Engineer: The surface this antibody Fv covers is a patch of strands and an adjoining loop on a HicA family addiction module toxin from Lactobacillaceae.

The target is: MVEYNFKKLSKMAKTKGFEVVRIKGSHHQFLNKTTRELVTIPNHGNNPIAKGTAQKIIKALGYK

The starting design is: VH: QITLKESGPTLVKPTQTLTLTCTFSGFSATTILFEISWIRQPPGKALEWLASIINDDDKVNNPSLKSRLTVTKDTSKNQVVLTMTNMDPVDTATYYCARIDLERHNGFGLDVWGQGTLVTVSS VL: DIQMTQSPSSLSTSVGDRVTITCRASQGIRKNLAWYQQKPGKAPKLLIYAASKLASGVASRFSGSGSGTDFTFTISSLQPEDVATYFCQQLFSSSSTFGQGTKLEIK

Modelled complex:
Amino acid sequence: MVEYNFKKLSKMAKTKGFEVVRIKGSHHQFLNKTTRELVTIPNHGNNPIAKGTAQKIIKALGYK
Amino acid sequence: QITLKESGPTLVKPTQTLTLTCTFSGFSATTILFEISWIRQPPGKALEWLASIINDDDKVNNPSLKSRLTVTKDTSKNQVVLTMTNMDPVDTATYYCARIDLERHNGFGLDVWGQGTLVTVSS
Amino acid sequence: DIQMTQSPSSLSTSVGDRVTITCRASQGIRKNLAWYQQKPGKAPKLLIYAASKLASGVASRFSGSGSGTDFTFTISSLQPEDVATYFCQQLFSSSSTFGQGTKLEIK
Repeated sequence: MVEYNFKKLSKMAKTKGFEVVRIKGSHHQFLNKTTRELVTIPNHGNNPIAKGTAQKIIKALGYK
Repeated sequence: QITLKESGPTLVKPTQTLTLTCTFSGFSATTILFEISWIRQPPGKALEWLASIINDDDKVNNPSLKSRLTVTKDTSKNQVVLTMTNMDPVDTATYYCARIDLERHNGFGLDVWGQGTLVTVSS
Repeated sequence: DIQMTQSPSSLSTSVGDRVTITCRASQGIRKNLAWYQQKPGKAPKLLIYAASKLASGVASRFSGSGSGTDFTFTISSLQPEDVATYFCQQLFSSSSTFGQGTKLEIK
């Protein structure tokens, strides 16, 4: 079972053309400047992001 | 209130460079993430997107107009400037600036428009 | 460049009728599509964003649907004030494009 943390999801976001454009607390806002899609990824350091939240983020990034 | 207003010349001669300024108020680049787009509409015709800017490093021009367009942003003045070179009578149109609120609408709509300015290109 | 084909180009119908306008994208654009209303001499007004979401202050008789390549805009019951030209816009690519417009008139 694959666990996702901030580092892993950020790399996946960058692969899809998203870049961090703003940080509010632990929440990093990633924008795809081509499609204008905004995805927020929580930064909990090396700690895993909850599976439900991670799956929503992965879907919003365009993986499935 | 959130407003956008286009300013610049209403009459230019063929070959001249058009410079239009979009001045925005009621929101700040430091509090929300937004995109400013320039759109034109020849009399009685469809809307044509010209250029967009989020910041100076993130701007896109309509490829059909090639290098005729330059868009820049001055956050301290709440302004976006469009420059269009080598104007021709076919460029006669109403020019609009408009905003996408990248946070509220997930970037899928121009929610605030200026009133537009008619630019006539003739000898 | 993503082409937006809008149909019909014009439409004449009666008050109270259901109006349907379509836009087709030359490639998939997910739900990154907006619908605008434009009255003569005025700037366009956003009605629908993200293909199906109603913009603030817009009457509930307006709706949108679709994803991918095929999109539909509907007025459930045409009112006299809805006489206008309607445009779709894709916001999926950095080089955004508009449909040609649909001029709506009342018989």

What does that surface offer?

Analyst: The target presents basic Arg22, Lys24, Lys33 and Arg36, acidic Glu37, and hydrophobic Val21, Leu31 and Leu38. All structures and outcomes here are computed predictions, not measurements. Numbering is sequential along each chain. Binder residues are marked heavy or light, and the rest are the target's.

Engineer: The first round pairs heavy E35D with light R30L. What happens?

Analyst: Heavy Glu35 starts with a salt bridge to Arg36, and light Arg30 with one to Glu37. The modelled interaction gets weaker, so the starting design stays. The variant cannot be placed reliably, but shortening one charged side chain and removing the other charge may compromise both bridges.

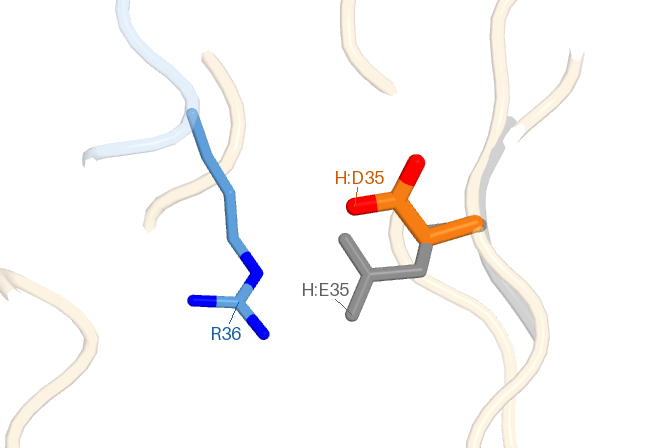
Heavy E35D is overlaid on the earlier pose near target Arg36, with the old side chain gray, the new one orange and target residues blue. Each close-up shows one of several predicted models, with close polar atoms joined by dashes; the description keeps to bonds found in a majority of the models.

Engineer: What about heavy I32Y with light R30N?

Analyst: Heavy Ile32 only grazes Arg22, while light Arg30 pairs with Glu37. The modelled interface deteriorates, and neither substitution is kept. No dependable pose emerges, though the missing arginine is a suspect shared with the previous round.

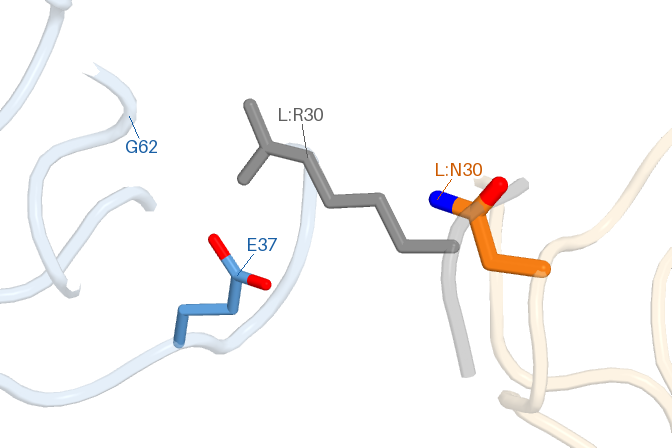
Light R30N is shown with target Glu37 and Gly62.

Engineer: And heavy I32D with heavy I54F?

Analyst: Both isoleucines make marginal contact, heavy Ile32 with Arg22 and heavy Ile54 with Leu31 and Lys33. The modelled interaction gets much stronger, making this the best design so far. Heavy Phe54 rests against Lys33, while heavy Asp32 has no stable partner. Heavy Asp56 gains a salt bridge to Lys33, and the light Ser94 backbone bonds to Arg36, though light Phe92 loses its backbone bond to Thr35. The new ring may steady the lysine for charge pairing, but either substitution could contribute.

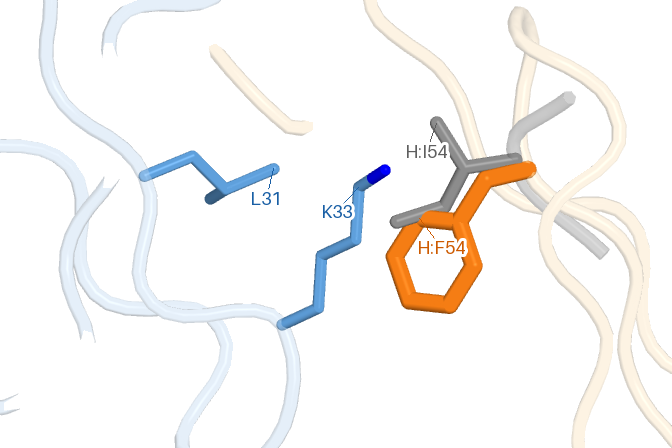
Heavy I54F is shown with target Leu31 and Lys33.

Engineer: From there, how do heavy F54I and D56S fare?

Analyst: Heavy Phe54 and Asp56 both engage Lys33, through packing and charge respectively. Replacing them weakens the modelled interaction, so both stay. Heavy Ile54 still meets Lys33, and heavy Leu33 picks up Leu38, but heavy Ser56 holds nothing steadily. The lost salt bridge is a plausible cause.

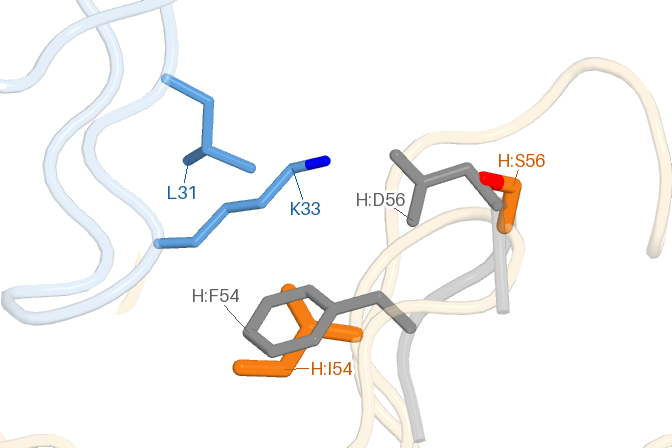
Heavy F54I and D56S appear with target Leu31 and Lys33.

Engineer: What do heavy E103Y and F108Y do?

Analyst: In CDR-H3, heavy Glu103 forms salt bridges with Arg22 and Lys24 and a hydrogen bond with Gln29. Heavy Phe108 lies against Arg36 and Glu37. The modelled interface deteriorates, and the pair is dropped. Heavy Tyr103 packs against Arg22, Gln29 and Leu38, and heavy Tyr108 against Glu37. Packing probably cannot replace an acid serving two basic neighbours.

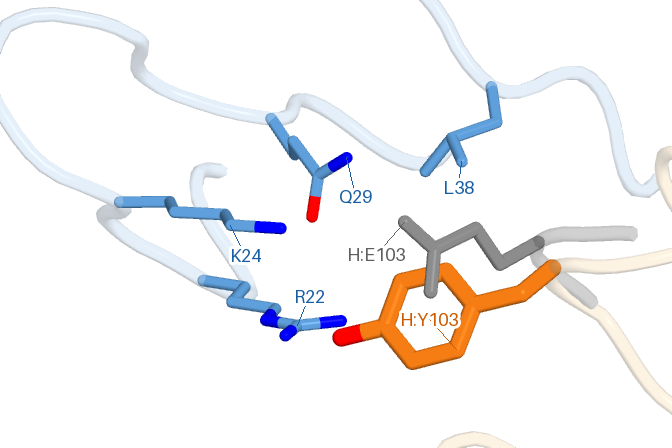
Heavy E103Y appears with target Arg22, Lys24, Gln29 and Leu38.

Engineer: How about heavy N55W with heavy H105F?

Analyst: Neither heavy Asn55 nor heavy His105 touches the target consistently. The modelled interface improves, and both substitutions carry forward. Heavy Trp55, in CDR-H2, spans Val21, Leu31 and Lys33, whereas heavy Phe105 finds no lasting contact. Covering that hydrophobic patch with a broad ring likely helps, although its effect is not isolated.

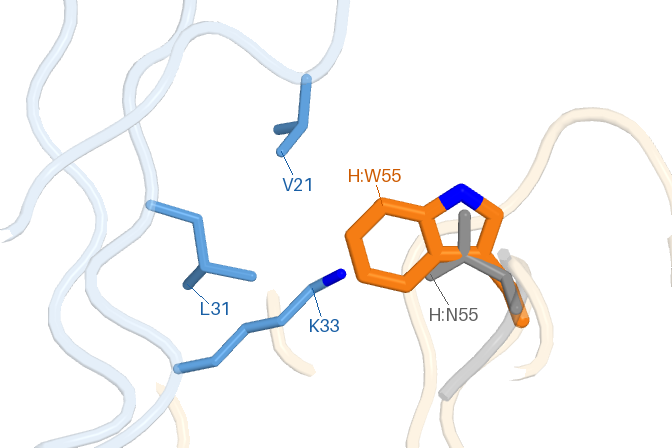
Heavy N55W is drawn with target Val21, Leu31 and Lys33.

Engineer: What follows from heavy L33D and light N32K?

Analyst: Heavy Leu33 sits against Val21 and Arg22, and light Asn32 hydrogen-bonds to the Thr35 backbone. The modelled interaction gets far weaker than in the best design so far. With no trustworthy pose, I can only infer that charges suit these close packing and bonding sites poorly.

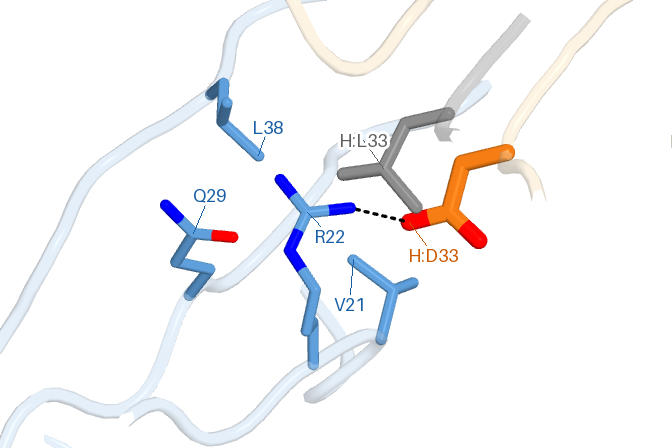
Heavy L33D is drawn with target Val21, Arg22, Gln29 and Leu38.

Engineer: And light R30H together with light F92L?

Analyst: Light Arg30 bridges to Glu37, and light Phe92 leans on Thr35. The modelled interface deteriorates sharply, so both are retained. The variant's placement is uncertain. Histidine is shorter than arginine and mostly neutral, so it may lose the bridge, but the smaller leucine could also matter.

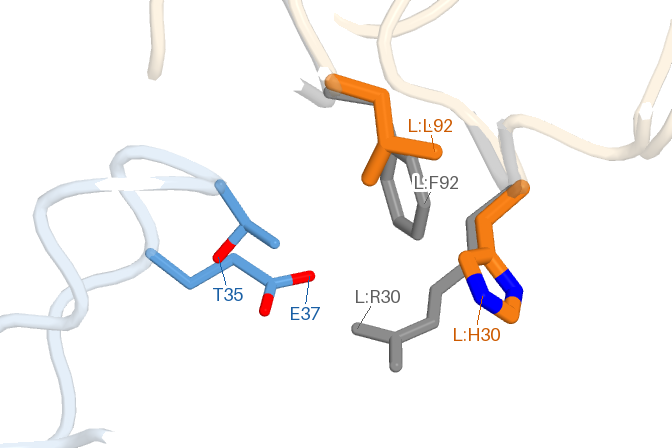
Light F92L and R30H are overlaid on the earlier pose with target Thr35 and Glu37.

Engineer: What does the round with heavy L102F and F108G show?

Analyst: Beforehand, heavy Leu102 contacts Arg36 and heavy Phe108 contacts Glu37. The modelled interaction gets stronger, and this becomes the best design so far. Heavy Phe102 reaches both Leu31 and Arg36, while heavy Gly108 just brushes Arg36. Nearby, heavy Gly107 gains a backbone-to-backbone hydrogen bond with Arg36, heavy Asn106 meets Leu38, and heavy Glu103 bonds to Gln29. Removing a bulky ring may let CDR-H3 settle along the target strand.

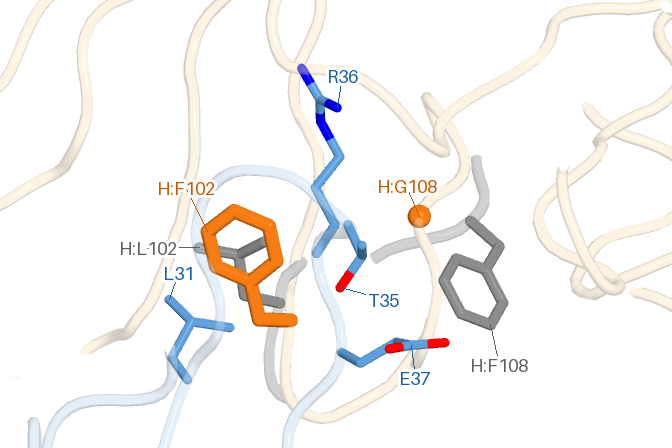
Heavy L102F and F108G are shown with target Leu31, Thr35, Arg36 and Glu37.

Engineer: What if heavy F102L comes with light S96T?

Analyst: Heavy Phe102 covers Leu31 and Arg36, and light Ser96 scarcely reaches Arg36. The modelled interaction is about unchanged, and the pair is not adopted. Heavy Leu102 keeps only Arg36. Heavy Asn106 loses its packing against Leu38, and the light Leu91 and Ser94 backbones lose their bonds to Arg36. These losses do not explain the level outcome, which suggests the ring is dispensable.

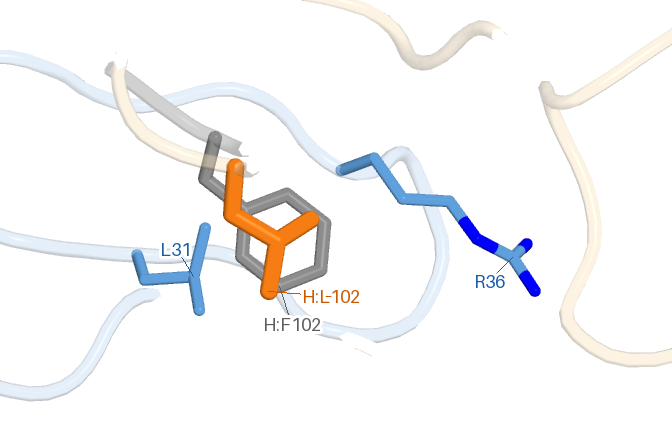
Heavy F102L is shown with target Leu31 and Arg36.

Engineer: How do heavy F54E and G108Y compare?

Analyst: Heavy Phe54 lies along Lys33, and heavy Gly108 skims Arg36. A large deterioration of the modelled interface rules this pair out. No reliable pose is available. Tyrosine may crowd the loop, and an acid near the lysine may not make up for lost packing.

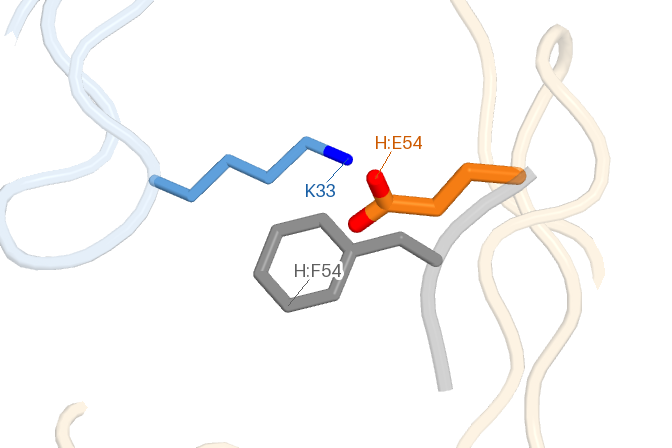
Heavy F54E appears with target Lys33.

Engineer: What about heavy D56L and F105N?

Analyst: Heavy Asp56 pairs with Lys33, while heavy Phe105 hardly meets Arg36. The modelled interaction gets weaker, so neither is replaced. Neither new side chain has a steady partner. Heavy Phe54 gains Leu31, but heavy Trp55 loses Lys33, heavy Leu33 loses Val21, and light Leu91 loses its bond to Arg36. As with serine at heavy 56, the missing charge is a likely contributor.

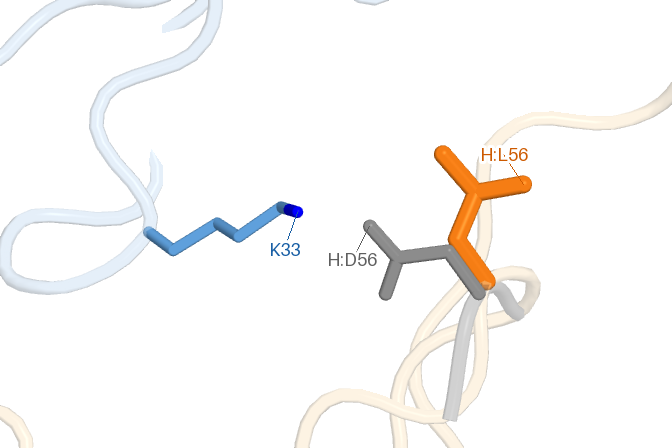
Heavy D56L appears with target Lys33.

Engineer: And heavy E35R with heavy F105A?

Analyst: Both old residues face Arg36, heavy Glu35 through a salt bridge and heavy Phe105 only glancingly. The modelled interface deteriorates greatly, and the pair is discarded. Heavy Arg35 merely grazes Lys33 and Thr34, and heavy Ala105 makes no stable contact. Heavy Ile100 and Gly108 gain contacts with Arg36, but heavy Glu103 loses its links to Lys24 and Gln29, and light Asn32 its bond to Thr35. Repulsion from Arg36 probably unsettles the site.

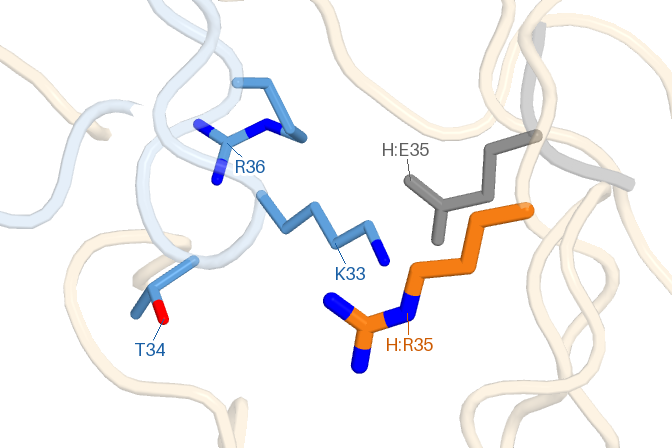
Heavy E35R is drawn with target Lys33, Thr34 and Arg36.

Engineer: What comes of heavy N106Y and light L91H?

Analyst: Heavy Asn106 packs against Leu38 and bonds to its backbone. Light Leu91 holds Arg36 through packing and its own backbone. The modelled interface holds roughly level, so the best design so far stands. Heavy Tyr106 packs against Glu37 and hydrogen-bonds to it and to the Ala60 backbone, while light His91 only brushes Thr34, Thr35 and Arg36. Gains and losses may cancel.

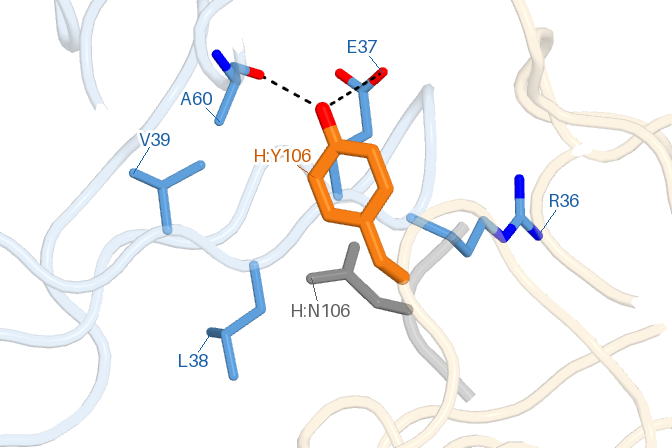
Heavy N106Y is drawn with target Arg36, Glu37, Leu38, Val39 and Ala60.

Engineer: How does heavy D58W with light F92S turn out?

Analyst: Heavy Asp58 packs against Lys33 and forms a salt bridge with it, and light Phe92 rests on Thr35. There is little change in the modelled interaction, and neither substitution is kept. Heavy Trp58 preserves the packing, light Ser92 skims Thr34 and Thr35, and light Leu91 loses its bond to Arg36. The contacts do not fully explain this tolerance, though heavy Asp56 may satisfy the lysine's charge.

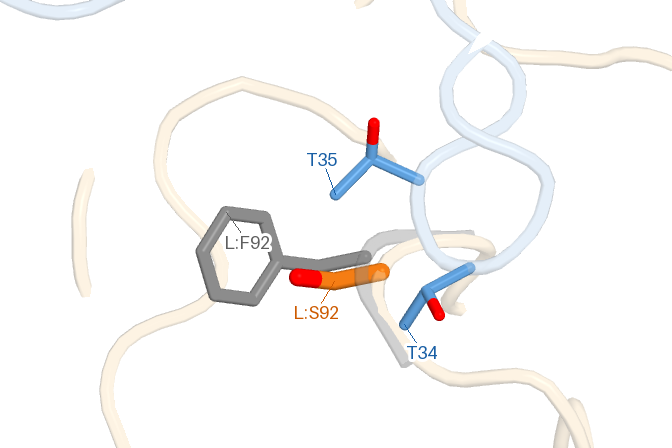
Light F92S is shown with target Thr34 and Thr35.

Engineer: Which design ranks best overall?

Analyst: The one carrying heavy I32D, I54F, N55W, L102F, H105F and F108G, with the light chain unchanged. Its modelled interaction is far stronger than the starting design's, and its interface is predicted with confidence.

Its sequence is: VH: QITLKESGPTLVKPTQTLTLTCTFSGFSATTDLFEISWIRQPPGKALEWLASIFWDDDKVNNPSLKSRLTVTKDTSKNQVVLTMTNMDPVDTATYYCARIDFERFNGGGLDVWGQGTLVTVSS VL: DIQMTQSPSSLSTSVGDRVTITCRASQGIRKNLAWYQQKPGKAPKLLIYAASKLASGVASRFSGSGSGTDFTFTISSLQPEDVATYFCQQLFSSSSTFGQGTKLEIK

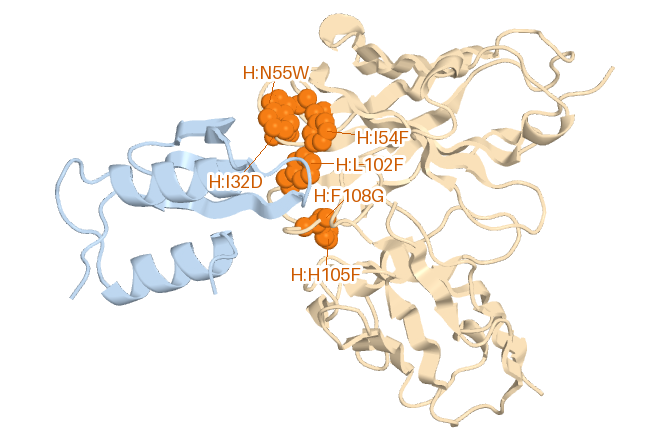
The whole final complex shows the target in pale blue and the binder in pale orange, with side chains that differ from the start as orange spheres.

Engineer: So what does this target want from a binder?

Analyst: The predictions favor matched charges: heavy Glu35 for Arg36, heavy Asp56 for Lys33, heavy Glu103 for Arg22 and Lys24, and light Arg30 for Glu37. They also favor hydrophobic cover from heavy Leu33, Phe54 and Trp55 across Val21, Leu31, Leu38 and the stem of Lys33. A small residue at heavy 108 seems to suit the backbone bonding around Arg36, with light Asn32 holding neighbouring Thr35.

Heavy 58, 102 and 106 and light 91 and 96 look more tolerant. Since substitutions come in pairs, each assignment is an inference, but the predictions argue against removing or reversing those matched charges, adding charge at heavy 33, heavy 54 or light 32, and restoring bulk at heavy 108.